The target is a DUF5116 domain-containing protein: MKKIFALLMVVSVLASCEEDVSFNTPAFQARKDNFMWRAKDYSAVYSAVDSTLVLTAFAGFEKVTLTAYPVIIAGTGTSAFFQDTVFDLANNDNATATYSFVDNGLTYLYSTAVKNKANGELVLQNGAIQKPGTISGTFRFDAPYIGTHPNAPERINFQQGVFYEIPISFGPTL

The starting minibinder is: DEDDYNKEIVERLARELMRKIEEDDDDDDDEESRRKRFRARTAMMIVQELMDAGDPEGAIRILREALAN

The predicted pose of the binder on its target:
């Protein structure tokens, strides 16, 4: 009895550990229209030629893209540090957010790259606690539908967006 | 076909926008020129996503806005 119970406890712990092996918390998440939104896949690409950073995150059929310029770095590769910067996502001067989802084979796209119709902020943090070669920060935005497919929601809202220690790849962005 | 016509318009406007981007890259390093290039490059990204979404009318609108400023 006790030996069988101990074996079952060990098996349960191992199964729980495998289910808890995710290292994505909180790698990229937000509240979308007041519901938790958590990406399972994400990437960050920096172009030294253009000084541009592109963050991309996927949650199933949903995608968020955050693009910022200029993004100032020191060092290279796993030693890179990013200068702390705040970007206004309104008016598309230095940063843009997009969101898309797929429904019934149609893709619906939202963007802050619309004059006077969007709002938001992207914050890049490169403080003392930031792991070199990664990017962390916050975002929020409210953006209109920019396509012409019928029956699309007119706007979407992301609040309390965070990304944490996203590894930087170097390459073309745009 | 209207879709083919819209795709031709997108291609023509996109080529014009790319020409503007290349022209600015050659000469100017001030902040306004860099912001203009950024807006144009992000517009091209959004246009590609609209075309991939089957929305050339949306892409035309974005291209016209980008070329206007």
């Amino acid at each position: 009895m006790k030996k069988i119970f101990a074996l079952l406890m060990v098996v349960s712990v191992l199964a729980s550990c495998e289910e808890d092996v995710s290292f994505n918390t909180p790698a990229f998440q937000a509240r979308k229209d007041n519901f938790m939104w958590r990406a399972k896949d994400y990437s960050a690409v920096y172009s030294a030629v253009d000084s541009t950073l592109v963050l991309t995150a996927f949650a199933g059929f949903e995608k968020v893209t955050l693009t910022a310029y200029p993004v100032i770095i020191a060092g290279t590769g796993t030693s890179a540090f990013f200068q702390d910067t705040v970007f206004d996502l309104a008016n598309n001067d230095n940063a843009t957010a997009t969101y898309s989802f797929v429904d019934n084979g149609l893709t619906y796209l939202y963007s802050t790259a619309v004059k006077n119709k969007a709002n938001g902020e992207l914050v890049l943090q490169n403080g003392a606690i930031q792991k070199p070669g990664t990017i962390s920060g916050t975002f929020r935005f409210d953006a209109p539908y920019i396509g012409t497919h019928p029956n699309a929601p007119e706007r979407i809202n992301f609040q309390q967006g965070v990304f944490y220690e996203i590894p930087i790849s170097f390459g073309p962005t745009l | 076909d209207e879709d083919d016509y819209n795709k031709e318009i997108v291609e023509r406007l996109a080529r014009e926008l790319m020409r503007k981007i290349e022209e600015d890259d050659d000469d100017d390093d001030d902040e306004e020129s860099r912001r203009k290039r950024f807006r144009a490059r992000t517009a091209m990204m959004i246009v590609q996503e609209l075309m991939d979404a089957g929305d050339p009318e949306g892409a035309i609108r974005i291209l016209r806005e980008a070329l206007a400023n």

All structures here are generated by a model, and all effects on binding are predicted from them rather than measured.

What happens with glycine in place of the binder's Ala53, a helix 2 residue that rests against the target's Thr107? Predicted affinity rises, and this design becomes the parent sequence. The backbone of Gly53 hydrogen bonds to the target's Thr107 backbone and to its His149. Removing the methyl group probably lets the two chains approach closely enough to bond.

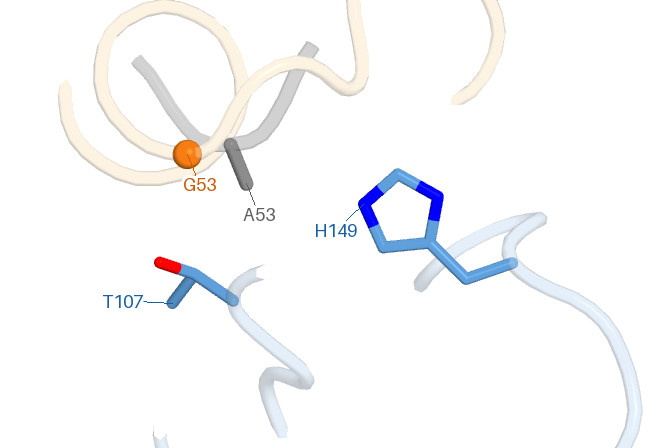
Glycine in place of Ala53 near target Thr107 and His149, with the old side chain gray, the new residue orange and target residues blue. The close-ups each come from a single predicted structure, whose polar contacts are dashed; the description keeps to bonds found in a majority of the models.

How about proline in place of Glu31, which sits early in helix 2 and only grazes the target's Asn94? Computed binding hardly moves, so the parent sequence stays. Pro31 makes no lasting contact with the target, and the start of a helix often tolerates proline.

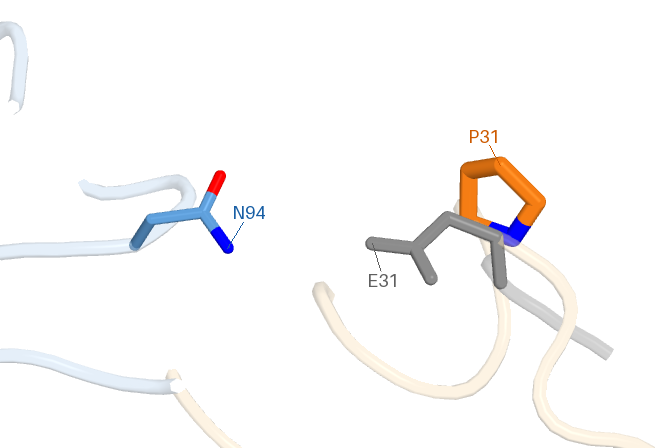
Proline in place of Glu31, with target Asn94.

The binder's loop residue Gly54 just brushes the target's His149, so what does glutamine do in its place? Predicted affinity is about the same, and the mutation is set aside. Gln54 hydrogen bonds to the backbone of target Gly105 and leans on target Leu106, but these added contacts bring no clear benefit.

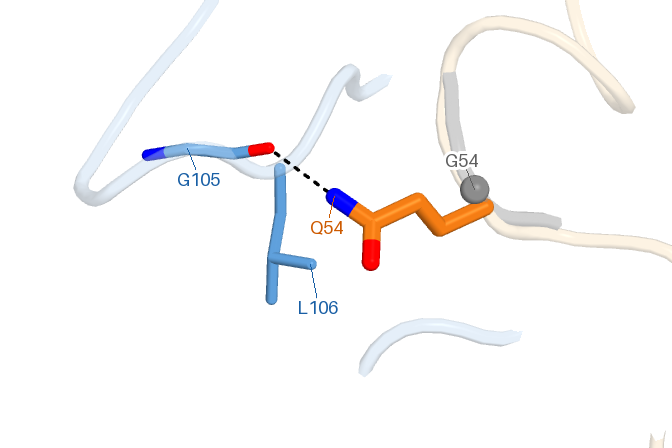
Glutamine in place of Gly54, with target Gly105 and Leu106.

What if a design has histidine in place of Leu50 in helix 2, with glutamine in place of Glu57 and glutamate in place of Arg61 in helix 3? The old residues respectively touch the target's Leu109, graze its Thr148 and hydrogen bond to its Ile146 backbone. The combination is expected to hurt and is dropped. His50 touches target Leu109 and Ile146, and Gln57 meets target Thr148, but Glu61 loses the backbone bond. That loss may be responsible, as may a polar histidine among hydrophobic neighbors.

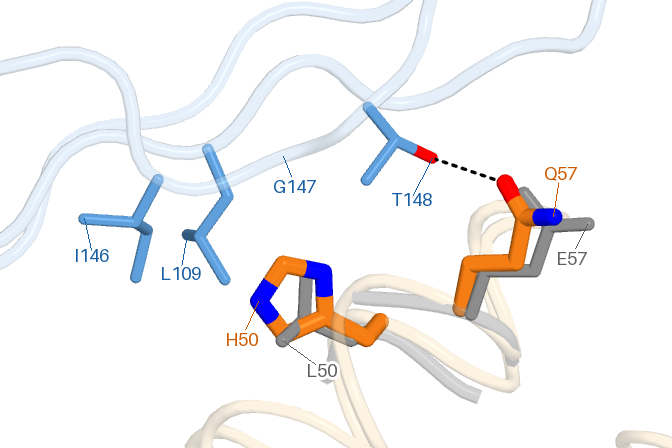
Histidine in place of Leu50 and glutamine in place of Glu57, with target Leu109, Ile146, Gly147 and Thr148.

How does helix 2 respond to lysine in place of Phe38, methionine in place of Arg39 and proline in place of Glu49? Phe38 lies across the target's Thr67, Tyr69 and Asp93 through Ala95, while Arg39 and Glu49 form salt bridges with its Asp93 and Lys63. Computed binding goes down sharply. The binder cannot be placed reliably, so no new contacts can be read. A proline within the helix and the loss of the aromatic ring are both plausible causes.

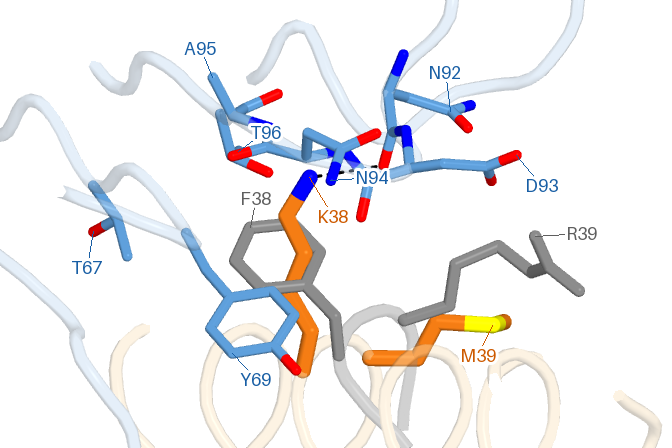
Lysine in place of Phe38 and methionine in place of Arg39, with target Thr67, Tyr69 and Asn92 through Thr96.

What about glutamine in place of Glu31, the residue that skims the target's Asn94? Predicted affinity holds level, and the parent sequence stands. Gln31 finds no regular partner, suggesting that the charge here matters little.

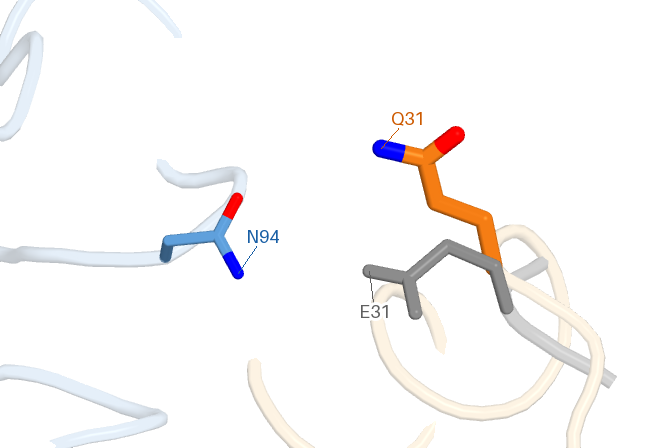
Glutamine in place of Glu31, with target Asn94.

What follows from tryptophan in place of Arg39, valine in place of Ile46 and asparagine in place of Gly53? Along helix 2, Arg39 pairs with target Asp93, Ile46 lightly touches the target around Thr98 and Leu109, and Gly53 bonds to target Thr107 and His149. These mutations are expected to reduce affinity greatly, and no dependable bound arrangement emerges. Crowding at position 53 could explain this, though the other mutations may contribute.

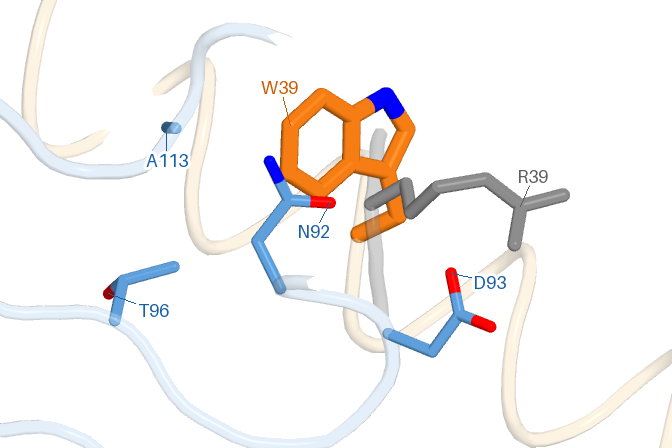
Tryptophan in place of Arg39, with target Asn92, Asp93, Thr96 and Ala113.

Glu49 pairs with the target's Lys63 and rests on its Leu109, so what comes of asparagine in its place? Predicted affinity falls steeply. Asn49 keeps the leucine contact but, being shorter and neutral, makes no salt bridge. As this is the only mutation, it points to the charge pair as an important part of the interface.

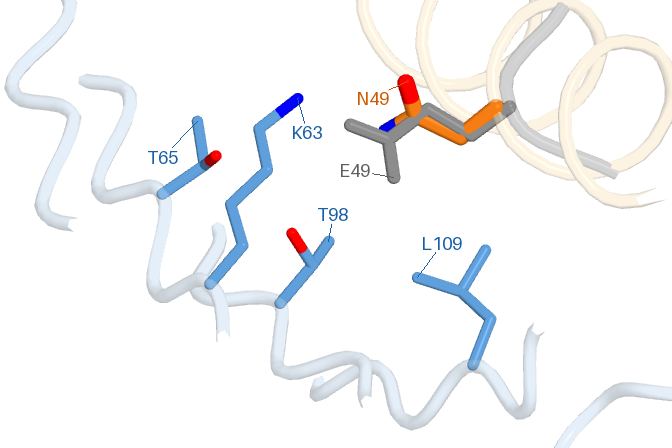
Asparagine in place of Glu49, with target Lys63, Thr65, Thr98 and Leu109.

What is the effect of glutamate in place of Arg35, a helix 2 residue lying against the target's Asp93? Computed binding is essentially unchanged, and arginine stays. Glu35 still touches that aspartate, now bringing like charges together. Water around this target loop may soften the repulsion.

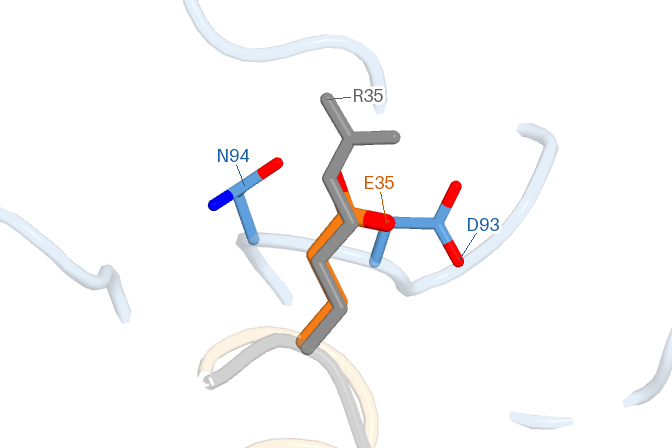
Glutamate in place of Arg35, with target Asp93 and Asn94.

And tryptophan in place of Gly53, whose backbone bonds to the target's Thr107 and His149? This is expected to hurt badly, and the binder's position becomes uncertain. A spot where glycine is favored over alanine probably has no room for a bulky double ring.

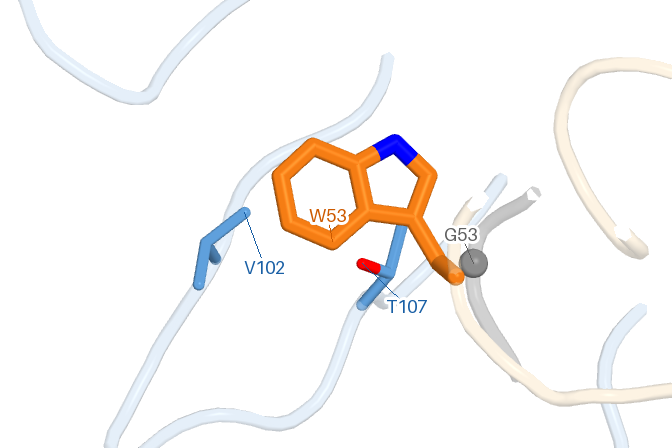
Tryptophan in place of Gly53, with target Val102 and Thr107.

How does a design fare with arginine in place of Lys20, lysine in place of Arg34 and valine in place of Thr42? Lys20, in helix 1, has no stable target contact, while in helix 2 Arg34 touches target Tyr69 and Thr42 touches target Thr96. Computed binding goes up, and all three mutations enter the parent sequence. Their partners are unchanged, but the binder's Met45 now reaches target Thr65. Valine may suit a covered position better than polar threonine, although no mutation can be credited alone.

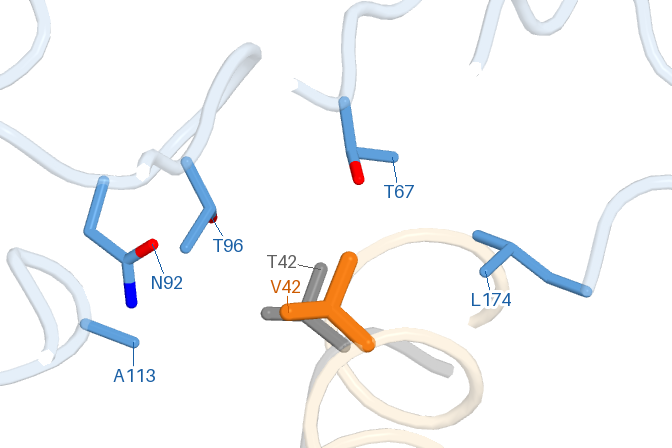
Valine in place of Thr42, with target Thr67, Asn92, Thr96, Ala113 and Leu174.

What about phenylalanine in place of Met45, arginine in place of Glu49 and glycine in place of Asp55? Met45, in helix 2, touches target Thr65 and Leu174, and Glu49 pairs with target Lys63. Asp55, in the loop, lies along target Gly147 through His149 and hydrogen bonds to Thr148. Predicted affinity falls a long way. Phe45 keeps the same partners, Arg49 trades the salt bridge for a hydrogen bond to target Ser100, and Gly55 loses contact. The binder's bonds from Gly53 to target His149 and from Arg61 to target Ile146 also vanish, so two regions probably suffer at once.

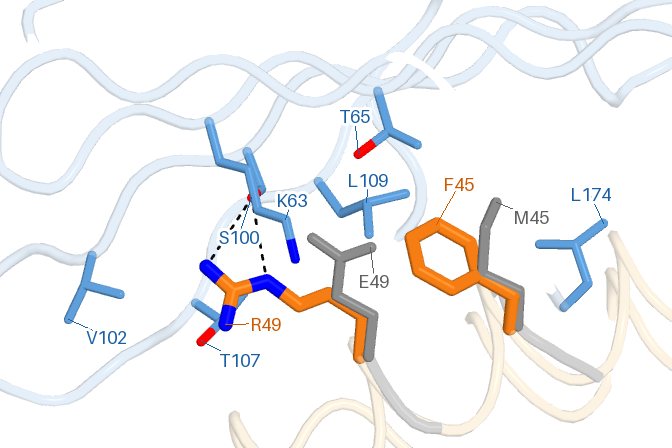
Arginine in place of Glu49 and phenylalanine in place of Met45, with target residues including Lys63, Thr65, Ser100 and Leu174.

What happens when arginine in place of Glu49 comes with aspartate in place of Glu31 and isoleucine in place of Leu50? In the parent sequence, Glu49 pairs with target Lys63, Glu31 grazes target Tyr69 and Leu50 touches target Leu109. The set is expected to reduce affinity. Asp31 has no lasting contact, and Ile50 adds target Ile146. Arg49 hydrogen bonds to the target's Thr65, Thr98 and Ser100 but puts positive charge beside its Lys63, while Gly53 loses its bond to target Thr107. The new bonds apparently fail to cover those costs.

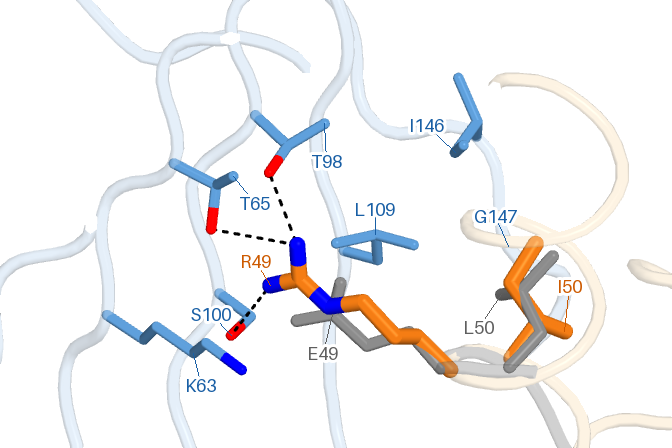
Arginine in place of Glu49 and isoleucine in place of Leu50, with target residues including Lys63, Ser100, Leu109 and Ile146.

What do lysine in place of Arg39, glutamine in place of Gly54 and alanine in place of Gly58 do together? Arg39 pairs with target Asp93, while Gly54 and, in helix 3, Gly58 only brush target His149 and Thr148 respectively. They are expected to enhance affinity, and the design becomes the parent sequence. Lys39 keeps the salt bridge and lies against target Asn92 and Asp93, Gln54 engages target Gly105 and Leu106, and Ala58 settles on target Gly147. The binder's Glu57 also meets target Thr148. Alanine may steady the helix and fill a gap. Since Gln54 alone made little difference, the gain likely needs at least one of its companions.

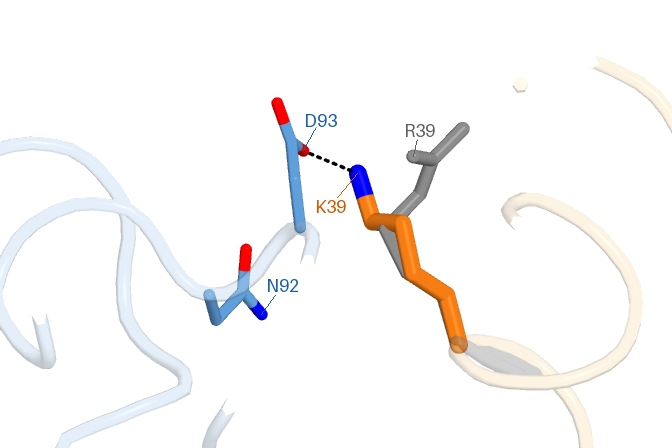
Lysine in place of Arg39, with target Asn92 and Asp93.

How about alanine in place of Asp27 in a loop, aspartate in place of Glu32 in helix 2 and glutamate in place of Arg64 in helix 3? None of the old residues consistently touches the target. Computed binding stays about where it was, and the mutations are left behind. The new residues make no regular contact either, which probably explains the result.

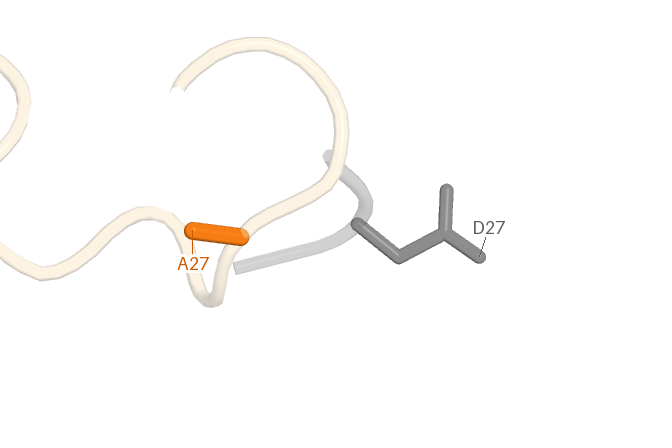
Alanine in place of Asp27, with the old binder overlaid on the new pose and no target residue near enough to draw.

What results from methionine in place of Lys34, leucine in place of Arg41 and lysine in place of Glu49, all in helix 2? Lys34 rests on target Tyr69, Arg41 pairs with target Asp50 and touches target Leu174, and Glu49 bonds to target Lys63 and Ser100. Computed binding goes far down. Met34 keeps the tyrosine contact, but Leu41 disengages, and Lys49, though bonded to target Thr65, sits near the like charge of target Lys63. Losing both salt bridges is the likely cause.

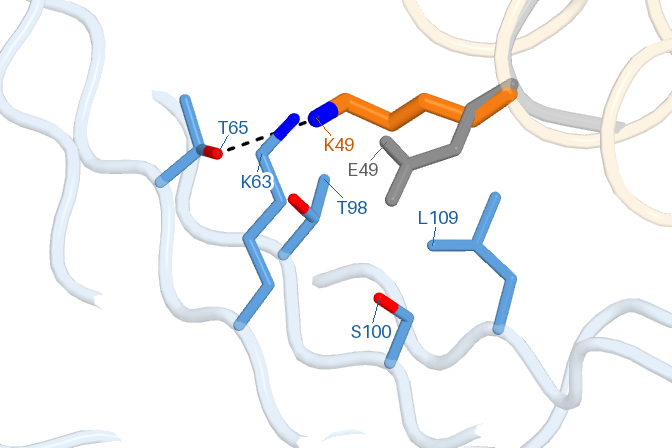
Lysine in place of Glu49, with target Lys63, Thr65, Thr98, Ser100 and Leu109.

What of phenylalanine in place of Lys34, methionine in place of Asp55 and tryptophan in place of Arg61? Lys34 touches target Tyr69, while Asp55 and Arg61 hydrogen bond to target Thr148 and Ile146. Predicted affinity falls heavily. Phe34 stays on the tyrosine, Met55 touches target Thr107 and His149, and Trp61 meets target Val114. The old hydrogen bonds disappear, along with those of the binder's Gly53, suggesting that hydrophobic bulk is a poor substitute for polar partners along this target loop.

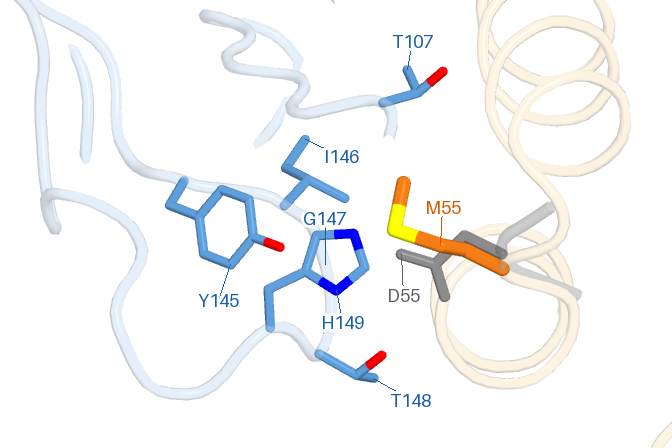
Methionine in place of Asp55, with target Thr107 and Tyr145 through His149.

What happens with asparagine in place of Lys39, valine in place of Glu49 and leucine in place of Gly53? The first two form salt bridges with the target's Asp93 and Lys63, and the glycine bonds to its Thr107 and His149. This design is expected to hurt severely and yields no trustworthy placement of the binder. Lost charge pairs and crowding at position 53 would fit the earlier results.

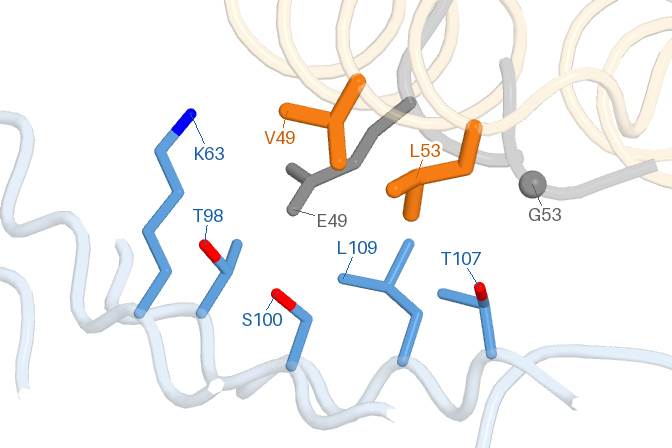
Valine in place of Glu49 and leucine in place of Gly53, with target Lys63, Thr98, Ser100, Thr107 and Leu109.

The best design carries Arg20, Lys34, Lys39, Val42, Gly53, Gln54 and Ala58. Its interface is modelled with confidence, and its predicted binding is far better than that of the starting minibinder.

Its sequence is: DEDDYNKEIVERLARELMRRIEEDDDDDDDEESKRKRFKARVAMMIVQELMDGQDPEAAIRILREALAN

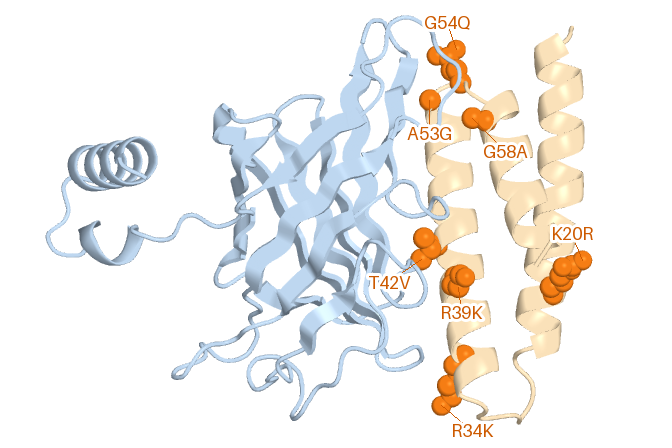
The whole final complex, with the target pale blue, the binder pale orange and side chains that differ from the start as orange spheres.

So what does this target want from a binder? The predictions favor a helix laid against its strands, with glutamate at binder position 49 to pair with target Lys63 and glycine at 53 to bring the backbone close to target Thr107 and His149. Single mutations support both choices.

Other preferences rest on modelled contacts and combined mutations. In helix 2, they are an aromatic ring at 38 near target Tyr69, positive side chains at 39 and 41 for target Asp93 and Asp50, and hydrophobic ones at 42, 45, 46 and 50 over the target's threonines and leucines. Beyond that helix, the binder's Asp55 and Arg61 supply hydrogen bonds to the target loop from Ile146 to His149, with a small alanine at 58 fitting against it.

Binder positions 27, 31, 32, 35 and 64 appear tolerant of the changes tried. The predictions disfavor a neutral or positive residue at 49, bulk at 53, and designs that exchange the hydrogen bonds at 55 and 61 for hydrophobic contact.